Replacing side chains in a minibinder against a glycoside hydrolase

The target was a glycoside hydrolase from the Terrabacteria group: MNNQANIDQTSKDNSLLPAHFITDKATLSDPHGIYADCCRKFQGIPGIERTEAGSIYTVFYTGTETEGNGNFLLIHRCRDSDGKNACDLDFSETIMAVVPPTENTRCYDPCLWISPDKKLRLFWAQSCGWYDGRCGVWCSVCENPDADVPCFSAPERIANGIMMNKPTVLSSGEWLLPCAVWKVANSEYNYLPAERFSNVYRSTDSGKTYALYSHSDYPDRHFDEHMIYERRDGSLVMLIRAKNGIGEAFSYDRGKTFTGERDSGLGGPNSRFFVRRLKSGRLLLVNHVNFKGRNNLTALLSDDDGQSWKYSLLLDERGDVSYPDGVEGSDGYIYIIYDYNRNSDREILMAKLREEDIIAGRLVSDGSALKIVTNKAFG

The starting design was a minibinder of 66 residues: FVERVEKAISKFKGVLADFLRALLKEYQEKVAASPGSQREELEADLMFDLSTALEDAGFKLEDYYG

Co-folded model of the target and the binder:
Amino acid sequence: MNNQANIDQTSKDNSLLPAHFITDKATLSDPHGIYADCCRKFQGIPGIERTEAGSIYTVFYTGTETEGNGNFLLIHRCRDSDGKNACDLDFSETIMAVVPPTENTRCYDPCLWISPDKKLRLFWAQSCGWYDGRCGVWCSVCENPDADVPCFSAPERIANGIMMNKPTVLSSGEWLLPCAVWKVANSEYNYLPAERFSNVYRSTDSGKTYALYSHSDYPDRHFDEHMIYERRDGSLVMLIRAKNGIGEAFSYDRGKTFTGERDSGLGGPNSRFFVRRLKSGRLLLVNHVNFKGRNNLTALLSDDDGQSWKYSLLLDERGDVSYPDGVEGSDGYIYIIYDYNRNSDREILMAKLREEDIIAGRLVSDGSALKIVTNKAFG
Amino acid sequence: FVERVEKAISKFKGVLADFLRALLKEYQEKVAASPGSQREELEADLMFDLSTALEDAGFKLEDYYG
Repeated sequence: MNNQANIDQTSKDNSLLPAHFITDKATLSDPHGIYADCCRKFQGIPGIERTEAGSIYTVFYTGTETEGNGNFLLIHRCRDSDGKNACDLDFSETIMAVVPPTENTRCYDPCLWISPDKKLRLFWAQSCGWYDGRCGVWCSVCENPDADVPCFSAPERIANGIMMNKPTVLSSGEWLLPCAVWKVANSEYNYLPAERFSNVYRSTDSGKTYALYSHSDYPDRHFDEHMIYERRDGSLVMLIRAKNGIGEAFSYDRGKTFTGERDSGLGGPNSRFFVRRLKSGRLLLVNHVNFKGRNNLTALLSDDDGQSWKYSLLLDERGDVSYPDGVEGSDGYIYIIYDYNRNSDREILMAKLREEDIIAGRLVSDGSALKIVTNKAFG
Repeated sequence: FVERVEKAISKFKGVLADFLRALLKEYQEKVAASPGSQREELEADLMFDLSTALEDAGFKLEDYYG
């Protein structure tokens, strides 16, 4: 029995089909092809990861027009990062494009993450129209990220909604994935009205399966773009993008329930932030401070498990800087990626720094640098 | 008010424009269901949501609204 009876129903949901990977170097480097820097007119929303061996992977959302259908992801790699000055890191190698399955879909909001088993995982959203939670979060796994030719597994749909922020591994071993279905009532492109929350998917089998587990519902949340950290007492904090600052919610049962939704007091211009525990035990937050719109992207540290944030380092003072992601490398440096002017300058930027730079409030480490351009589109 | 918003939205295409129109439709439904004393608050909410959607797409609402 074939699926011919379902073809008409799936024509409206073509984003449920898997994306295509383009890995052919001739295609990716064609100066007249849509992947060329001179042909792209939009990019942003980046992700970053670093292997123990020193390969740095970046990903970003891009296209030949503004944000819209047909837009795709590009994955780049910088090999041999050890011992190089930050401004000499070479991200010119395009590893792969993630291309939507049809002309009326897009691939966007990517996440790079190295899981505890040391595999490099790529997550992305697919949508028909602006947003459709049914299109979901997709995943691909690279087991050989340091190889000359890294290979990414076939796309697998793992969740409803969007996930651009890295999973959190709990001290008890399970993975919590911050997936969101946006709060848009009765829209044909937001089909899942019963799941319109800051959702949490969980894996207890090292990413073989994922299941919707819990959520929070902060009233002021806007596009959610939430992220979770575990406090030293084992409780969890979810931070949530909101219209007015950043919301928070708490779990005392390893993420089974989240309660106490409130304003965190951190502030923010209704944009993505990044939060992560560092090897030192401090929390890193990347957010906008003393801002008017999306300016003054700043790294902050907390010594007291998120109760206060007394150290800060300004990363980029300009307007239109946003959407940070980060990783603490095995080399002892923190790598923070972000975007600048998605439709005009179309830059993907990186900062390389150490905790002591943030504590000092200025660069004091020899290998540290700010505002490193890793990619720019010229279309 | 609505005419000015529609004029601003008309300068965009594709999925972004569709989302902006959905925000306007939601506003109009809320206005129909609300007392007139809430009109200014509802207008401010719509302008905020439009501005955020545009900023996420790399545009500034003030360049198009007026």

The site consisted mostly of target loops, which the binder met with its second and third helices. On helix 2, Val15, Leu16 and Phe19 gathered around the target's Trp130. On helix 3, Asp49, Glu55 and Asp56 faced a basic patch formed by the target's Lys243, Arg294 and Arg241. Nothing was tested at the bench, so all structures and binding effects here are computed predictions. Each mutant was built from the best design so far, called the current lead, and compared with it.

1. Ala57→Arg likely weakened engagement with the target severely. Near the end of helix 3, Ala57 had hydrogen-bonded through its backbone to the target's Asn343. The mutant could not be placed reliably, so its contacts were unknown, but a long, charged side chain may have found too little room. Alanine stayed.

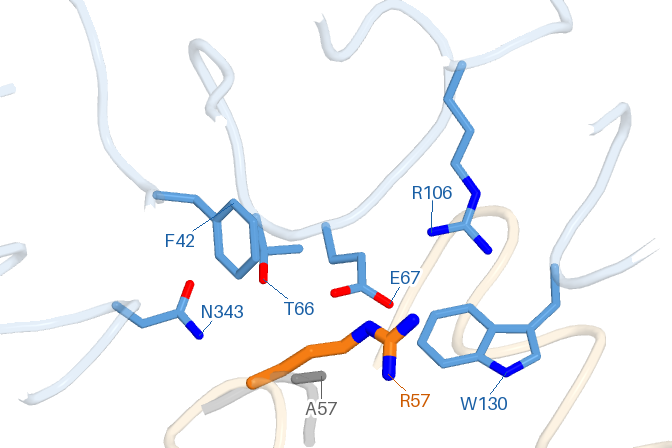
Ala57→Arg laid onto the earlier design's pose, with the old side chain in gray, the new one in orange, and target residues including Glu67, Trp130 and Asn343 in blue. Each close-up shows one of several predicted models, with close polar atoms joined by dashes; the text follows the consensus of the predictions, so the two can differ.

2. With Asp56→Tyr, the predicted strength of binding shrank sharply. From helix 3, the aspartate had formed salt bridges with the target's Arg241 and Arg294, a hydrogen bond to Tyr323 and a backbone hydrogen bond to Arg342. No trustworthy arrangement emerged for the mutant, which was discarded. A bulky, neutral ring was presumably a poor substitute for a carboxylate between arginines.

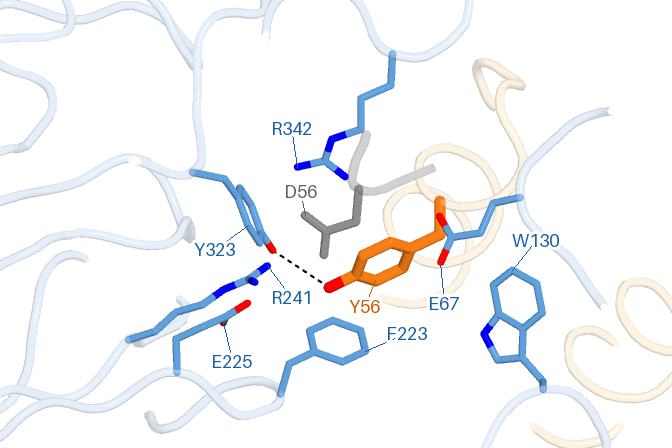
Asp56→Tyr, with target residues including Arg241, Tyr323 and Arg342.

3. Asp18→Leu against the current lead left the predicted advantage with the lead. Asp18, on helix 2, had only grazed the target's Tyr189, and the mutant's position on the target was uncertain. The contacts did not explain the loss, and aspartate was retained.

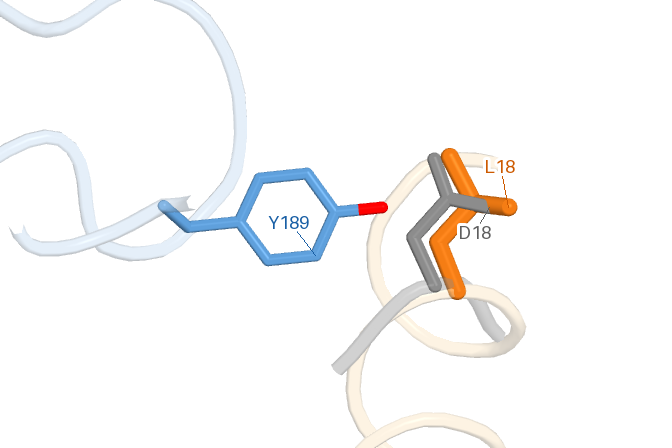
Asp18→Leu beside the target's Tyr189.

4. Swapping in Glu26→Asp was predicted to make a much stronger binder. The glutamate on helix 2 had made no lasting contact, whereas the aspartate rested against the target's Asn186. The replacement kept the charge while removing a methylene group, which suggested that the shorter side chain fitted this loop better. This mutant became the current lead.

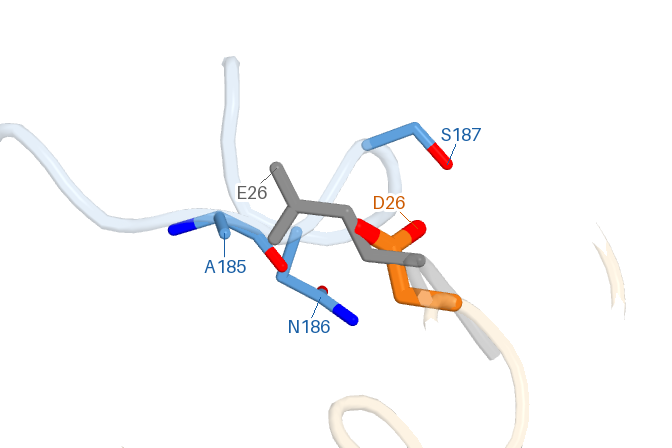
Glu26→Asp beside the target's Ala185, Asn186 and Ser187.

5. Asp56→Asn went down as a probable large loss of binding. Asparagine kept the backbone bond to the target's Arg342, but the salt bridges to Arg241 and Arg294 became hydrogen bonds and the bond to Tyr323 disappeared. The binder's Phe19 and Ala22 also lost touch with the target's Trp182 and Tyr189, respectively. Since this amide of similar size fared badly, as tyrosine had, the negative charge appeared to matter. Asp56 stayed.

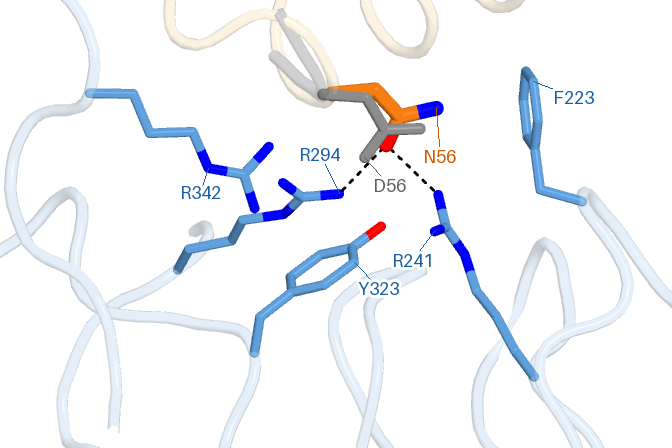
Asp56→Asn, with target residues including Arg241, Arg294 and Tyr323.

6. With Ala57→Ser, engagement with the target likely remained steady. Serine preserved the backbone bond to the target's Asn343 and added a hydrogen bond to Glu67. A hydroxyl must give up water to make such a bond, which may have cancelled the benefit. The replacement was not adopted.

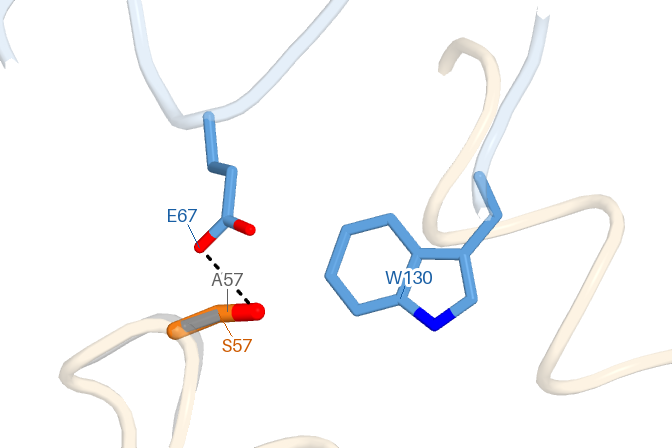
Ala57→Ser beside the target's Glu67 and Trp130.

7. For Phe19→Trp, computed binding strength fell steeply. In the current lead, this helix 2 phenylalanine lay among the target's Trp130, Trp182, Val184, Tyr189 and Phe223. Tryptophan reached only Trp130, Val184 and Phe223, while the binder's Ala22 parted from Tyr189 and its Thr52 from Phe223. The larger ring apparently fitted this aromatic patch poorly and disturbed its neighbours, so phenylalanine was kept.

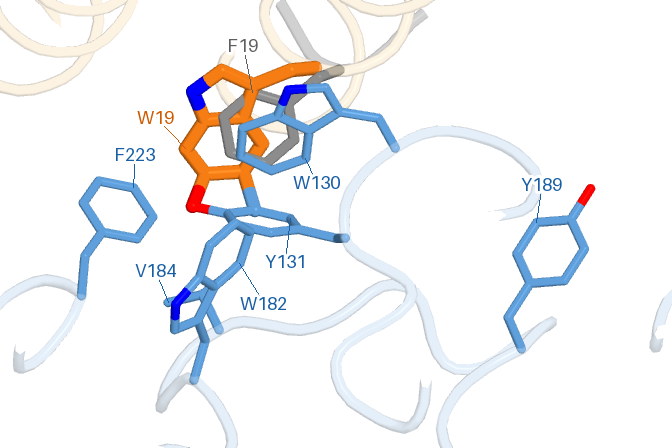
Phe19→Trp, with target residues including Trp130, Trp182, Tyr189 and Phe223.

8. Between Val15→Ile and the current lead, the modelled advantage went to the mutant. Isoleucine retained valine's contacts with the target's Gly68, Gly129 and Trp130 and extended to Asn69. Elsewhere, the binder's Ala57 met Trp130, while its Phe59 left the target's Thr66. Glycines leave a loop's backbone exposed, and the extra carbon plausibly covered that surface more fully. Ile15 was carried forward alongside Asp26.

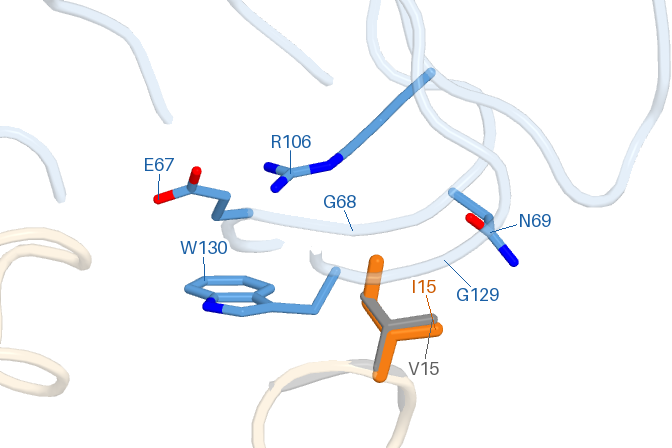
Val15→Ile, with target residues including Gly68, Asn69, Gly129 and Trp130.

9. Introducing Ala57→Ser into this new lead was expected to leave an equally good binder. Serine again bonded to the target's Glu67 and kept the backbone link to Asn343, but gave up alanine's contact with Trp130. The binder's Glu55 gained a backbone hydrogen bond to the target's Arg294, while its Phe19 lost Trp182 and Val184. These changes seemed to balance, and alanine remained.

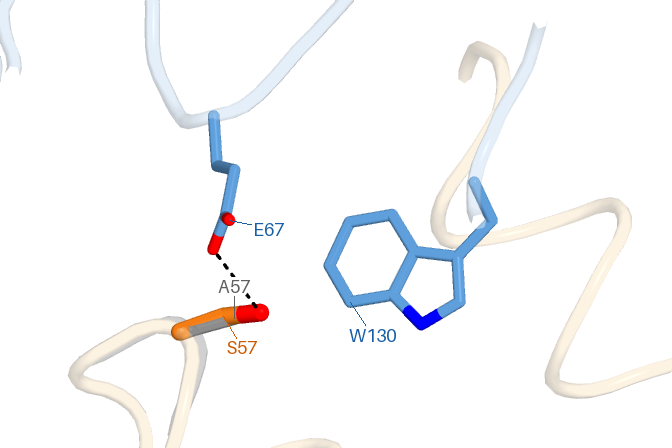
Ala57→Ser, with the target's Glu67 and Trp130.

10. Arg39→Ala was probably neutral for binding. Neither side chain made a persistent contact with the target from this part of helix 3, which was consistent with the charge being dispensable for binding. The current lead was unchanged.

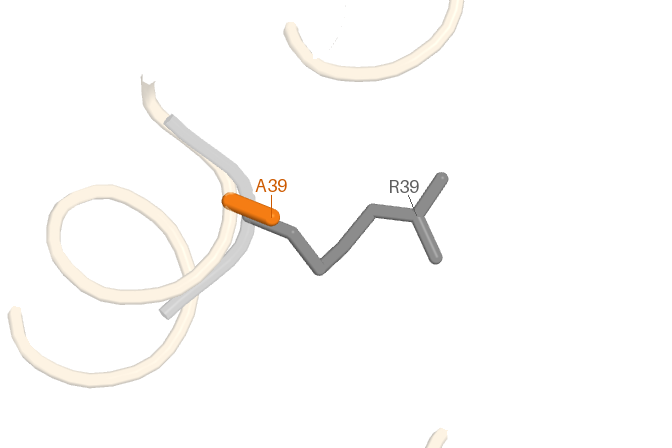
Arg39→Ala, with no target residue near enough to be drawn.

11. With Ala57→Met, predicted engagement faded greatly. Methionine kept the backbone bond to the target's Asn343 but lay against Glu67 instead of Trp130. The binder also lost the contacts of Ile15 with the target's Asn69 and Phe19 with its Trp182, along with the backbone bond from Gly58 to Asn343. Together with the arginine and serine results, this pointed to a size limit at position 57. The mutant was dropped.

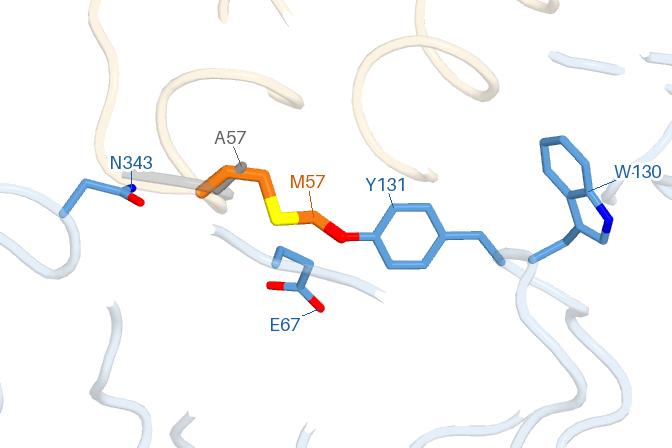
Ala57→Met among the target's Glu67, Trp130, Tyr131 and Asn343.

12. For Ile15→Thr, the expected strength of binding shrank. Threonine still touched the target's Gly129 and Trp130 but no longer reached Gly68 or Asn69. The target's Val184 also exchanged its contact with the binder's Phe19 for one with Asp49. Threonine is branched like isoleucine but shorter and polar, so the result supported a need for nonpolar coverage here. Ile15 stayed.

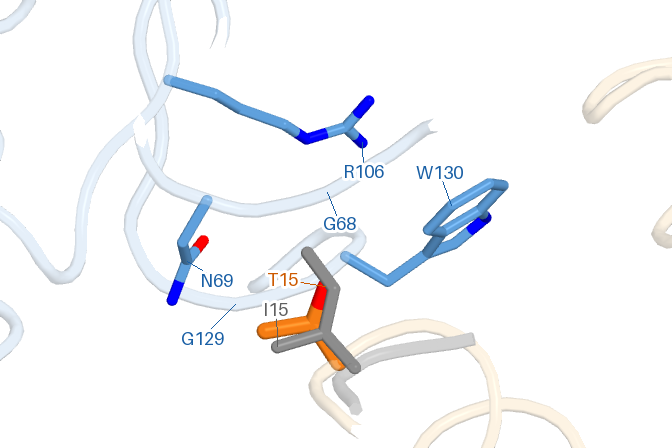
Ile15→Thr, with target residues including Gly68, Asn69, Gly129 and Trp130.

13. Set against the current lead, Phe48→Leu held the advantage in predicted binding. Both side chains, on helix 3, lay against the target's His222 and Lys243, so the contact changes were elsewhere. The binder's Phe19 and Ala53 gained the target's Phe223, and its Phe59 regained Thr66, although Phe19 let go of Trp182 and Val184. The smaller leucine may have allowed the helices to settle more favorably. This mutant became the current lead.

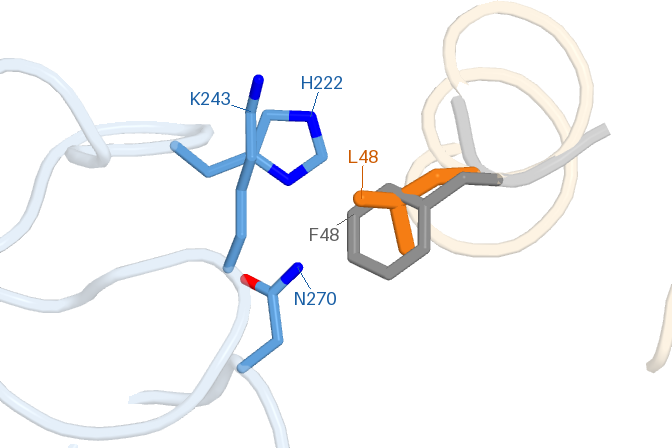
Phe48→Leu beside the target's His222, Lys243 and Asn270.

14. Swapping in Ala57→Ser with Leu48 present was predicted to give about as good a binder. Serine once more traded contact with the target's Trp130 for a hydrogen bond to Glu67, keeping the backbone bond to Asn343. The binder's Phe19 and Ala22 picked up the target's Val184 and Asn186, respectively, without evident benefit. Alanine was retained.

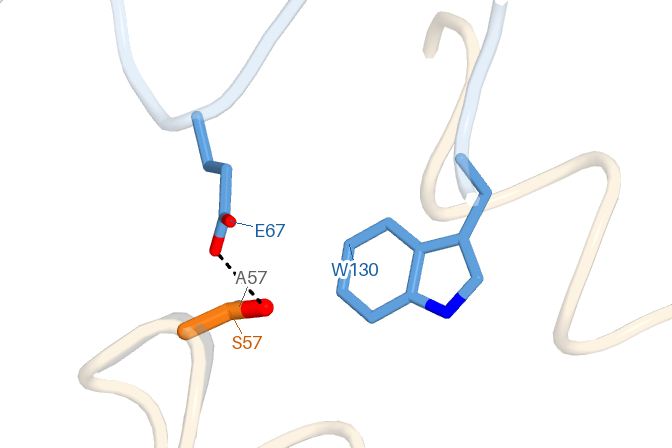
Ala57→Ser near the target's Glu67 and Trp130.

15. Gly66→Asn registered as a probably neutral change. This loop residue at the binder's C terminus made no stable contact with the target in either form, so the added amide apparently had no partner there. It was not carried forward.

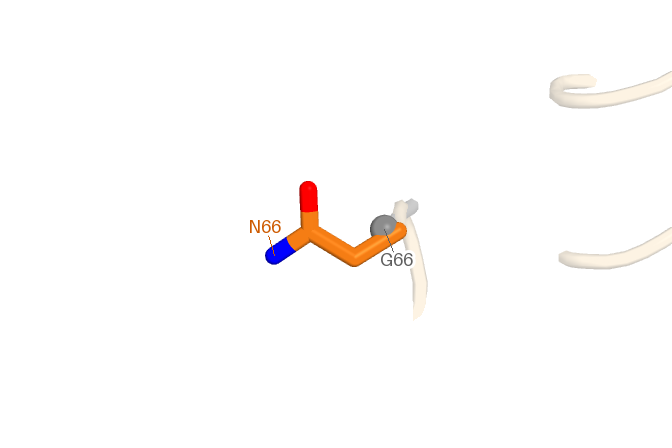
Gly66→Asn, with no target residue close enough to show.

The best design combined Val15→Ile, Glu26→Asp and Phe48→Leu. Its interface was modelled with confidence, and it was predicted to bind far better than the starting design.

Its sequence was: FVERVEKAISKFKGILADFLRALLKDYQEKVAASPGSQREELEADLMLDLSTALEDAGFKLEDYYG

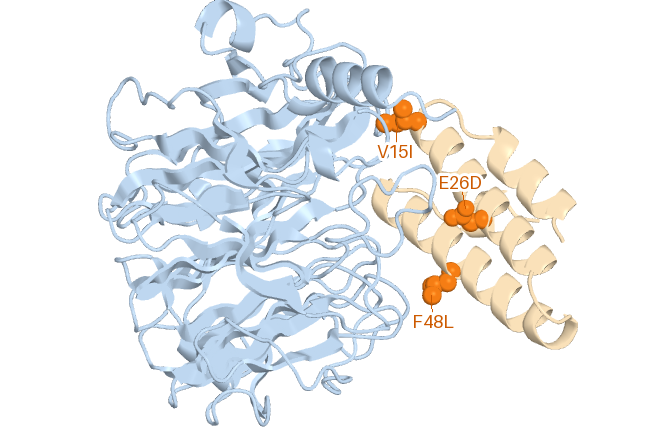
The final complex, with the target in pale blue, the binder in pale orange, and the replaced side chains Ile15, Asp26 and Leu48 as orange spheres.

Against this target, the predictions favored a helix 2 with closely fitted nonpolar side chains around the target's Trp130. These were isoleucine at position 15, phenylalanine at 19 and the leucine at 16, which was never varied. Farther along, they preferred aspartate to glutamate at 26. In the final model, Asp26 touched the target's Asn186 and hydrogen-bonded to Ser187, while the binder's neighbouring Lys25 paired with the target's Glu188.

On helix 3, the predictions favored a negatively charged aspartate at 56 between the target's Arg241 and Arg294, leucine over phenylalanine at 48, and a small residue at 57, where alanine and serine served about equally. They weighed against neutralizing position 56, placing a long side chain at 57, enlarging the ring at 19, using threonine at 15 and, for reasons the contacts left unclear, putting leucine at 18.